# Substitutions in a minibinder against heme exporter protein A

The target is heme exporter protein A from Pseudofulvimonas gallinarii. Its site combines loops, strands and helices, with exposed hydrophobic side chains and backbone groups among charged residues. All structures and outcomes here are computed, and none rests on measurement.

Target sequence: MAGLNSELPPLLVTRGLAFGYDEHGMFRDLDLCLRPGTGLVLCGSNGSGKSTLLRLLAGLLLPDSGSIERAIEHTTGEPVALAWHGHHLGLKTGLSVIENLRWSGGMHERRRRMTPASALETVGLDGFEHVPTRELSAGQRKRVALARLLLSPAPLWLLDEPYANLDPRGAQLVDRLIGHHLRNGGSVVLSVHRPDQAAFEGPRQLLDLDALP

Starting 92-residue binder: MFREILEEAERDAEAEREEYKDDPDKAVRILEHHIRELAELIKEAGPNPTEEQKKRLLKIAISIAAAFKDLGSISEDEYEELKEEYKRRMSR

In silico complex, binder last:
Amino acid sequence: MAGLNSELPPLLVTRGLAFGYDEHGMFRDLDLCLRPGTGLVLCGSNGSGKSTLLRLLAGLLLPDSGSIERAIEHTTGEPVALAWHGHHLGLKTGLSVIENLRWSGGMHERRRRMTPASALETVGLDGFEHVPTRELSAGQRKRVALARLLLSPAPLWLLDEPYANLDPRGAQLVDRLIGHHLRNGGSVVLSVHRPDQAAFEGPRQLLDLDALP
Amino acid sequence: MFREILEEAERDAEAEREEYKDDPDKAVRILEHHIRELAELIKEAGPNPTEEQKKRLLKIAISIAAAFKDLGSISEDEYEELKEEYKRRMSR
């Protein structure tokens, strides 16, 4: 019951957020509120600012004005963790699948939601643990990156075009991973070209960056 | 002058890496602390940060970006592009 209450504190809030690469600006006065168990789907044309907004939310870009706040973990005093999944997969091509998972996404063994073996099974790469990543297809490399995301304990996911360059089976995998994450009280911000690309289950908000003033 | 601040920020980030390279839980906590510091300083500074605030913003941003790079979340090229963007913003 408590996990379904809309009065739970938001995981991520922006207030009056403004940013631009030049004097024309890209965002002004952008207010966002992302609650536990919900998704925020960013859509819009290329150049509308989807990746830029994700980078702002991740702390990789500095806003011109406004604020970006994440919920504070009471026991540590730090913001809730975030996990980033972008165009760069971050895989060392000379390392095996399992070696990549242990370093880049599996450093938090005691706090992981699942084992590396289970994550690989979930993404359809069981049995590939010792294969060098340079020998994988592009789709298989993306599945390794998704397994890394699963290993993260982060309740907040920031995903830049997670459906890009996937066949229908891969897109369904992304939908299942997001749906499961939301059911467990996590949240996600993700970018898509079209709203219908995101078919995951769970509550969502849509933000069309082309429709901003 | 800005180049010296950038170099200092990178040295600080490298030293911080030595603190967490063998402790992934500490790495995540340090990153999350920097993100909090960034958010608080942005809110405090508003649209016209002082030169002291600009220096602090840059150092925090570099620490965040370096951690993302070390975790494999962004590429070395992407890290360099972010540094150039920080440089442009601090020059405005």

Each candidate is built on the current lead, initially the starting binder, and compared with it. Substituted residues belong to the binder, and the partners they touch belong to the target.

## Phe68His and Arg92Met

Phe68, in helix 3, packs against target Ala58, Leu60 and Trp84, while terminal Arg92 hydrogen-bonds to the Gly20 backbone. With both substitutions, the modelled complex seems far more loosely bound. His68 retains only Leu60, Met92 has no stable partner, and binder Arg89 loses its backbone bonds. Histidine is probably too small and polar for this hydrophobic patch.

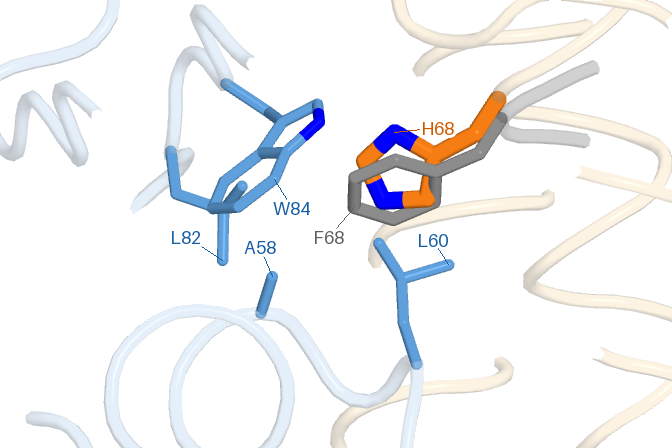
Phe68His beside target Ala58, Leu60 and Trp84, with the old side chain gray, the new orange and target residues blue. These views use one predicted model apiece and draw its polar contacts as dashes; the text counts only contacts that most of the models share.

## Glu78Arg and Arg92Asn

Glu78, in helix 4, forms a salt bridge with target Arg55, and Arg92 bonds to Gly20. In simulations, this variant is predicted to bind much less favorably than the current lead. No reliable pose emerges, possibly because charge reversal turns attraction to Arg55 into repulsion.

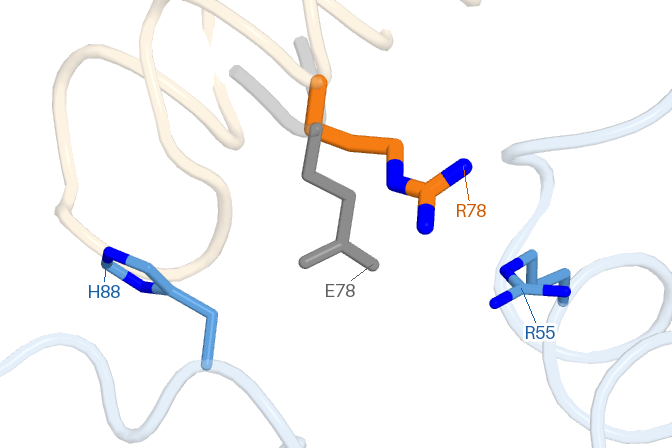
Glu78Arg with target Arg55 and His88.

## Ala61Leu and Arg89Lys

Ala61, in helix 3, grazes target Leu62. Arg89, in helix 4, bonds to the Leu62 and Pro63 backbone and pairs with Asp64. These substitutions make a better predicted binder, and both are carried forward. Lys89 keeps the salt bridge and now engages Phe19 and the Gly20 backbone. Binder Leu61 makes only light contact, but binder Ile42, Leu57 and Ile64 gain packing, suggesting a closer fit around target Gly59 and Leu62.

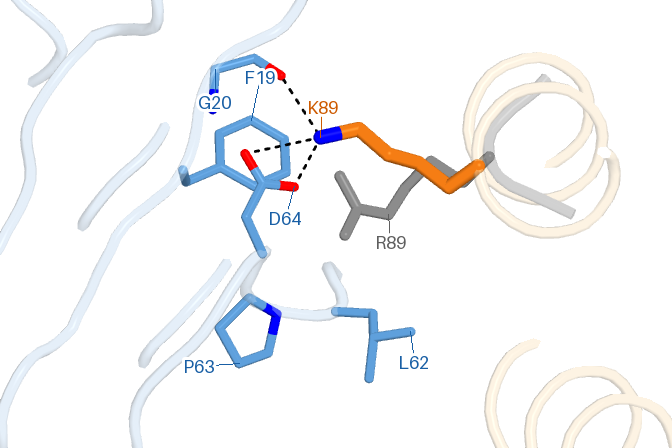
Arg89Lys with target Phe19, Gly20, Leu62, Pro63 and Asp64.

## Glu32Asn and Phe68Ala

Glu32, in helix 2, pairs with target Arg70, packs on Ala81 and bonds to the Leu82 backbone. Phe68 covers Ala58, Leu60 and Trp84. Under this variant, interaction with the target is predicted to be disfavored. Both new residues make only glancing contacts, so lost charge pairing and lost aromatic packing are both plausible causes.

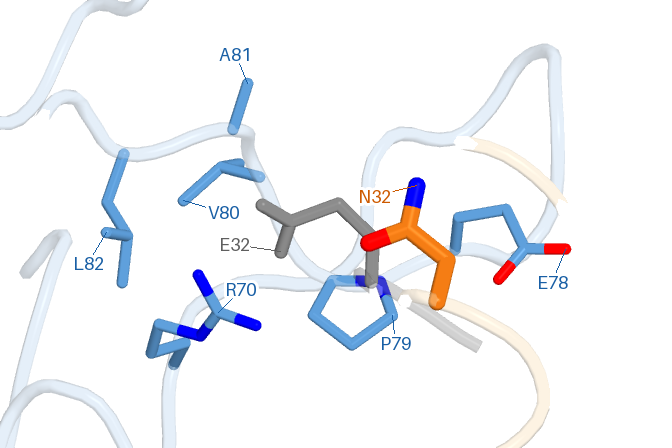
Glu32Asn with target Arg70, Ala81 and Leu82.

## Ile64Leu and Phe68Arg

Ile64 rests on target Gly59, one helical turn from Phe68 and its hydrophobic partners. Following these substitutions, predicted binding is sharply reduced. The binder finds no dependable placement. Burying a charge at position 68 is the likelier cause, although Leu64 may contribute.

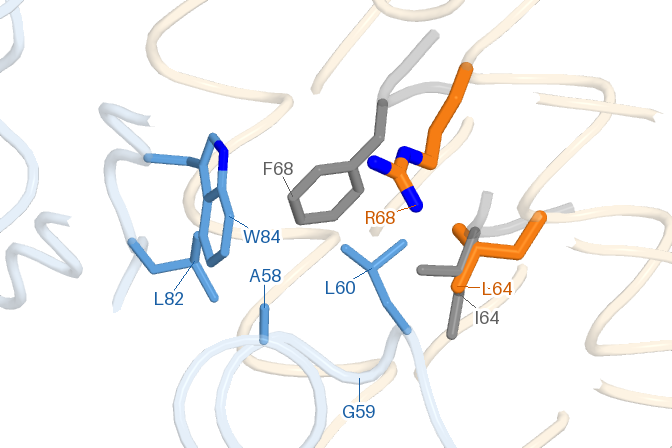
Ile64Leu and Phe68Arg, overlaid on the lead's pose, with target Ala58, Gly59, Leu60 and Trp84.

## Lys21Met, Asp22Phe and Gly72Ser

All three positions lie in loops. Lys21 brushes target Trp103, Asp22 has no stable partner, and Gly72 makes a backbone-to-backbone hydrogen bond with Gly90. With these substitutions, the modelled complex seems much more loosely bound. Its geometry is uncertain. The loop at position 72 may need glycine's conformational freedom, but the effects cannot be separated.

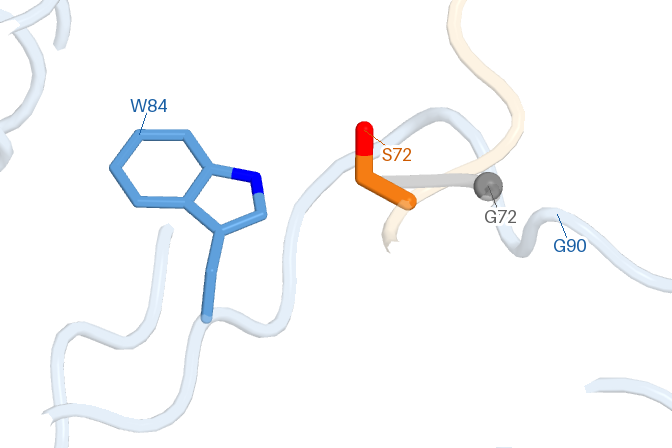
Gly72Ser, overlaid on the lead's pose, with target Trp84 and Gly90.

## Arg36Phe, Phe68Tyr and Glu85His

Arg36 packs on target Pro79, Phe68 on Ala58, Leu60 and Trp84, and Glu85 on Tyr21. In simulations, this variant is predicted to bind more favorably than the current lead, and replaces it. Tyr68 preserves the ring packing and adds a hydrogen bond to the Ala58 backbone. Phe36 additionally reaches target Ile72, and His85 reaches Phe19. Each ring extends its contacts, so the gain may be shared.

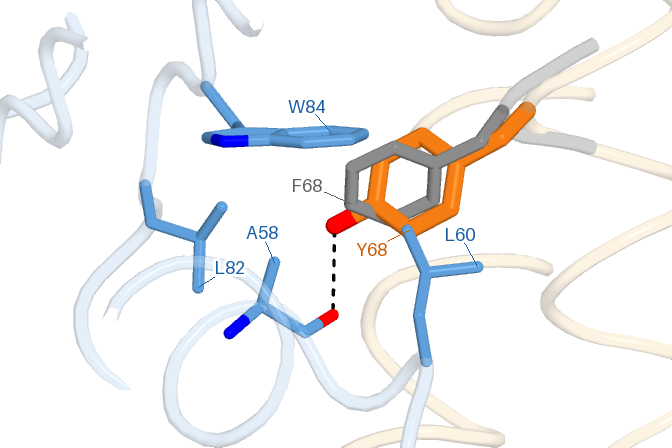
Phe68Tyr with target Ala58, Leu60, Leu82 and Trp84.

## Ala65Lys and Tyr86Arg

Ala65 lies just within reach of target Leu60, while Tyr86 packs on that leucine and bonds to its backbone. Relative to the current lead, the pair makes a far poorer predicted binder. No credible pose results, and two long cationic side chains probably suit this nonpolar surface badly.

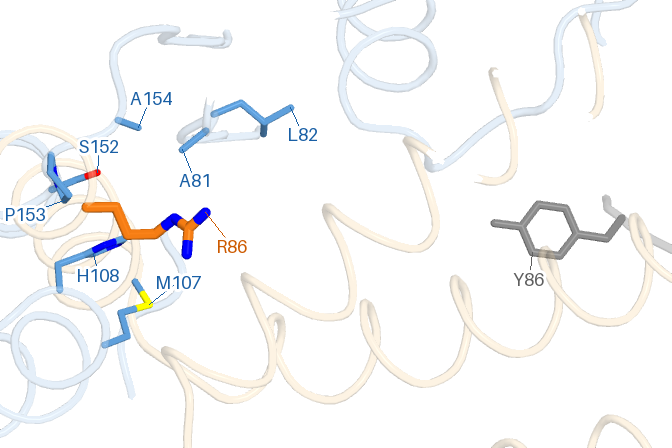
Tyr86Arg, overlaid on the lead's pose, with target Ala81, Leu82, Met107 and His108.

## Ile42Phe and Leu82Asp

Ile42, in helix 2, packs on target Leu62 and Pro63. Binder Leu82 skims Arg55, Leu60 and Leu61. Under this variant, the computed interaction is disfavored. Phe42 adds contact with Ser65, and Asp82 pairs with Arg55, but binder Glu78 loses its own bridge to that arginine. The apparent result is an exchanged salt bridge, at the cost of placing a charge near leucines.

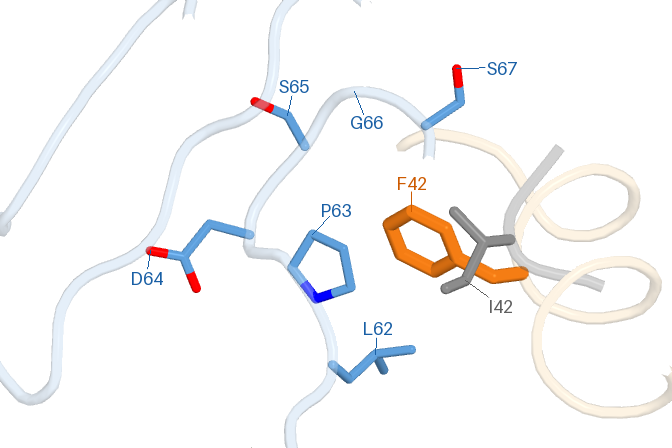
Ile42Phe with target Leu62, Pro63 and Ser65.

## Gly72His and Lys89Asn

Gly72 bonds to the target Gly90 backbone, and Lys89 engages Gly20 and Asp64. Following these substitutions, predicted binding is reduced. His72 packs on Gly90, Lys92 and Trp103 without the backbone bond, while Asn89 only grazes Leu62. The added packing seemingly cannot offset the lost polar interactions.

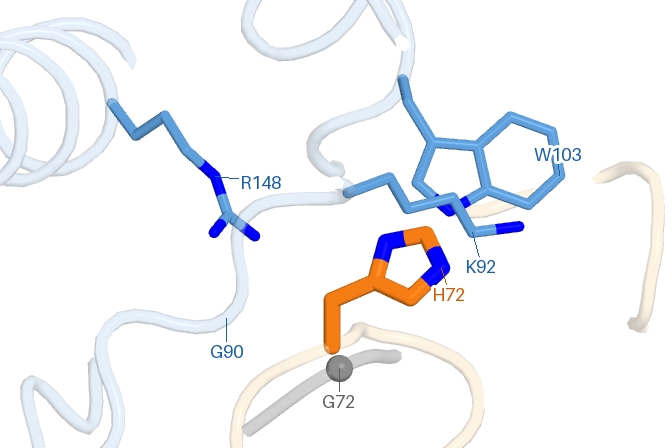
Gly72His with target Gly90, Lys92 and Trp103.

## Ala39Leu, Leu61Glu and Gly72His

Ala39 lightly touches target Ile68, binder Leu61 skims the loop from Gly59 to Leu62, and Gly72 bonds to Gly90. With all three substitutions, the modelled complex seems far more loosely bound. The pose is unresolved. Since the previous His72 candidate still docks, crowding by Leu39 or the charge of Glu61 beside leucines may be involved.

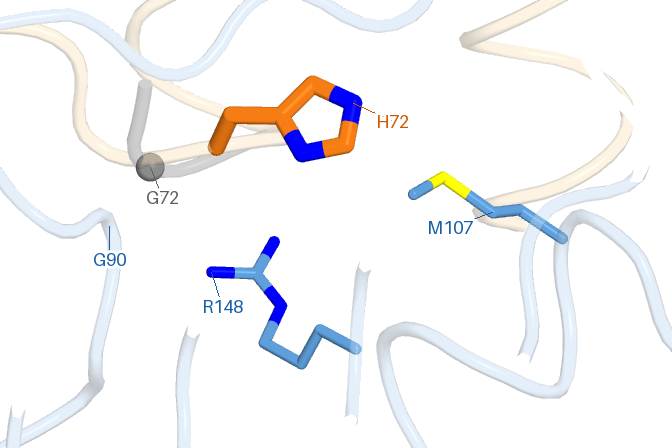
Gly72His, overlaid on the lead's pose, with target Gly90, Met107 and Arg148.

## Glu32Asp and Tyr68Asp

Glu32 links target Arg70 with the Leu82 backbone, and Tyr68 covers the patch beside Trp84. In simulations, this variant is expected to bind much less favorably than the current lead. It has no well-defined pose. Asp32 may be too short for both partners, and Asp68 replaces a ring with a charge that is costly to bury.

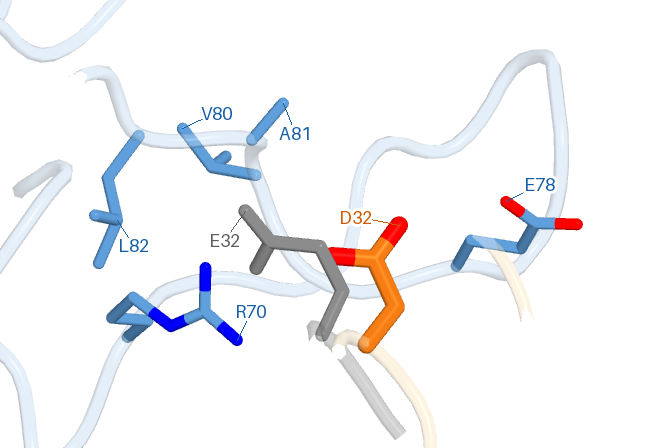
Glu32Asp, overlaid on the lead's pose, with target Arg70, Ala81 and Leu82.

## Leu57Pro, Ile64Trp and Ala65Phe

Along helix 3, Leu57 packs on target Leu62, Ile64 rests on Gly59, and Ala65 grazes Leu60. Relative to the current lead, these substitutions make a much poorer predicted binder. No trustworthy placement appears. Proline may disrupt the helix, and two large rings may crowd the target loop.

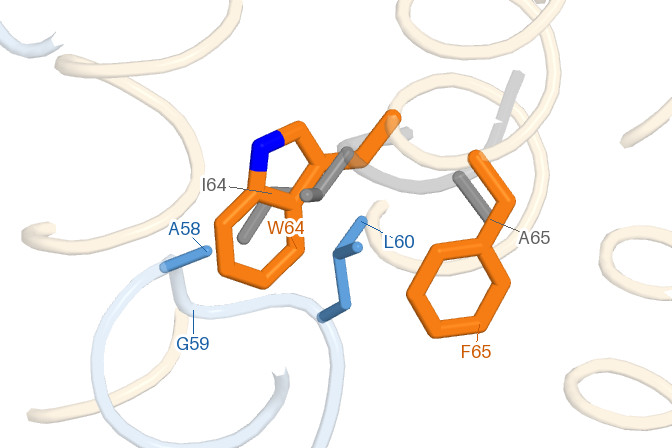
Ile64Trp and Ala65Phe with target Ala58, Gly59 and Leu60.

## Ile42Asn and Ser73Arg

Ile42 contacts target Leu62 and Pro63, and loop residue Ser73 packs on Trp84. Under this variant, the predicted interaction is favored, and it becomes the current lead. Asn42 keeps Leu62 and adds a hydrogen bond to the Gly66 backbone. Arg73 lies against Trp84 and Arg148. The new bond and packing presumably outweigh repulsion between the arginines.

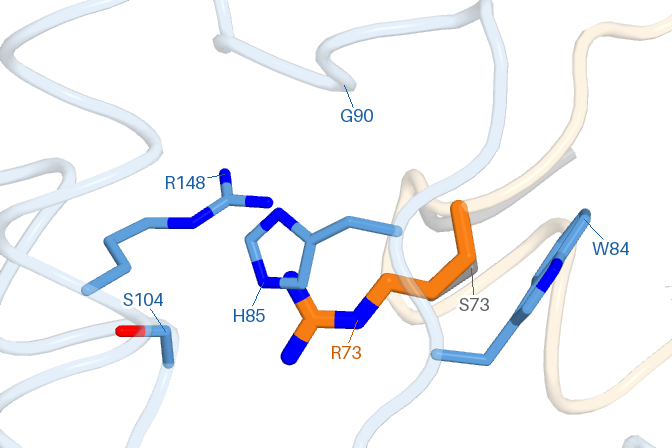
Ser73Arg with target Trp84 and Arg148.

## Asp25Leu, Ile35Ser and Leu38Val

In helix 2, Asp25 bonds to the target Gly106 backbone near Glu109, Ile35 packs on Leu82, and Leu38 on Gly59 and Leu62. Following these substitutions, predicted binding is greatly reduced. Leu25 finds Met107, but Ser35 and Val38 hardly reach the target. Binder Glu32 and Asn42 also lose polar contacts, suggesting that the smaller side chains unseat the helix.

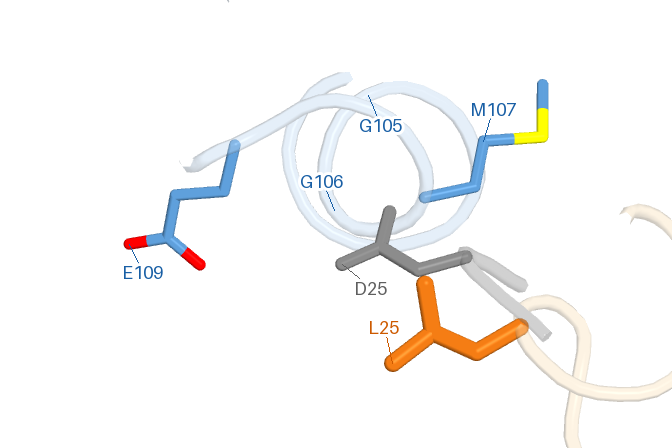
Asp25Leu with target Gly106, Met107 and Glu109.

## Leu38Ile and Glu78His

Leu38 packs on target Gly59 and Leu62, and Glu78 pairs with Arg55. With this pair, the modelled complex seems far more loosely bound. No convincing pose emerges. Histidine gives up the negative charge, and isoleucine, β-branched like valine, may fit position 38 poorly.

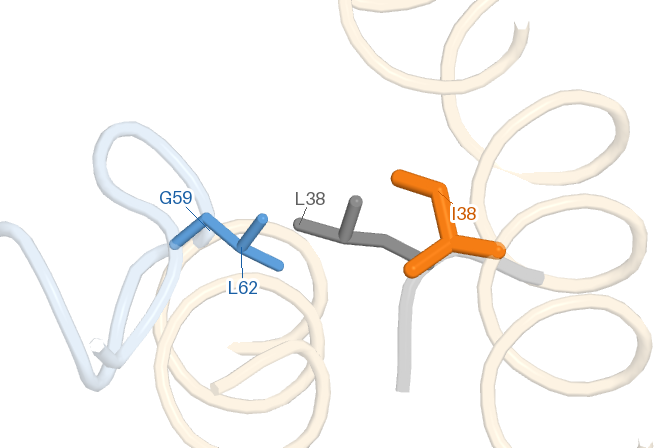
Leu38Ile, overlaid on the lead's pose, with target Gly59 and Leu62.

## Phe36Arg, Arg73Glu and His85Glu

Phe36 contacts target Ile72 and Pro79, Arg73 contacts Trp84 and Arg148, and His85 contacts Phe19 and Tyr21. In simulations, this variant is predicted to bind far less favorably than the current lead. Arg36 pairs with target Glu78 and binder Glu81 with Arg55, but Glu73 forms no bridge to Arg148. Lost packing on Ile72 and Phe19 probably contributes, as may the lost polar contacts of binder Asn42 and Lys43.

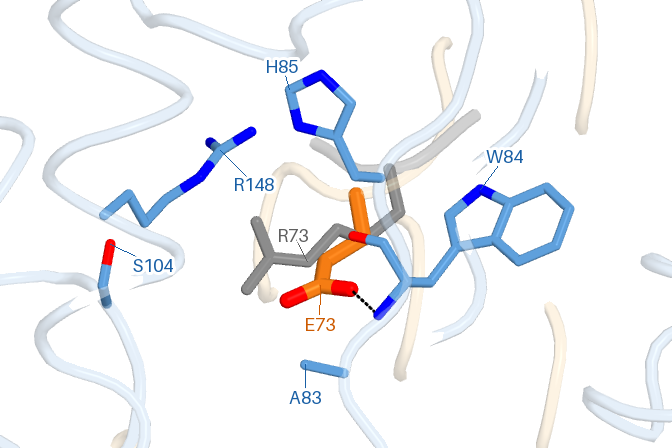
Arg73Glu with target Trp84 and Arg148.

## Leu82Ile and His85Trp

Binder Leu82 skims target Leu60 and Leu61, while binder His85 packs on Phe19 and Tyr21. Relative to the current lead, the pair makes a poorer predicted binder. Ile82 packs on Leu60 and Trp85 extends to Leu61 and Leu62, though binder Ile74 leaves Trp84. These mostly expanded contacts do not explain the result.

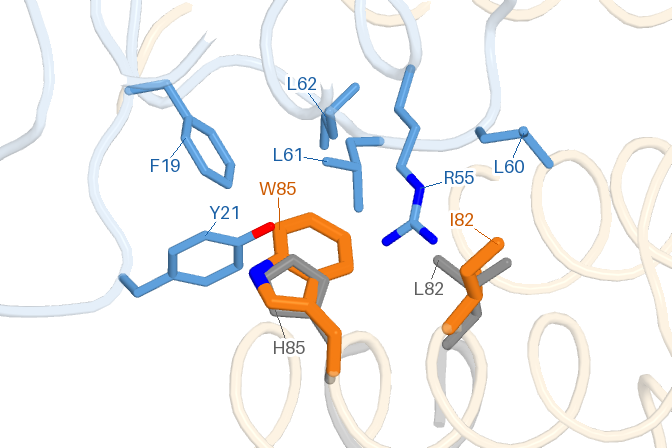
Leu82Ile and His85Trp with target Phe19, Tyr21, Leu60, Leu61 and Leu62.

## Final design and the target's preferences

The best design is the Ile42Asn and Ser73Arg candidate, which also carries Arg36Phe, Ala61Leu, Phe68Tyr, Glu85His and Arg89Lys. It is predicted to bind far better than the start, with a confidently modelled interface.

Final sequence: MFREILEEAERDAEAEREEYKDDPDKAVRILEHHIFELAELNKEAGPNPTEEQKKRLLKILISIAAAYKDLGRISEDEYEELKEHYKRKMSR

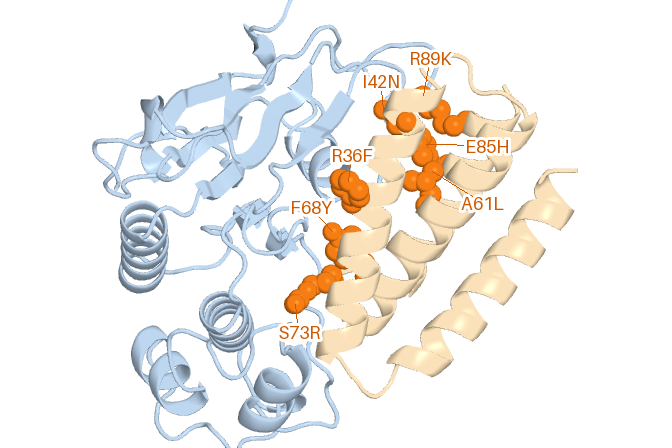
The final complex, with the target pale blue, the binder pale orange and side chains differing from the start as orange spheres.

Because substitutions are always combined, individual preferences remain inferences. The predictions favor a hydrophobic center, with binder Tyr68 over target Ala58, Leu60 and Trp84, and binder Leu38, Leu57 and Ile64 against target Gly59 and Leu62. Binder Ile35, Phe36, Arg73 and His85 extend the packing.

Around this center, they favor salt bridges from binder Glu32, Lys43, Glu78 and Lys89 to target Arg70, Glu69, Arg55 and Asp64, respectively. Binder Asn42, Tyr68, Gly72, Tyr86 and Lys89 supply hydrogen bonds to the target backbone.

The predictions argue against small or charged residues at binder position 68, charges facing the target's leucine-rich loop, β-branching at 38, bulk at 65, and replacement of Glu32, Gly72 or Glu78. Larger rings at 42 or 85 add contacts, but neither candidate carrying one improves predicted binding.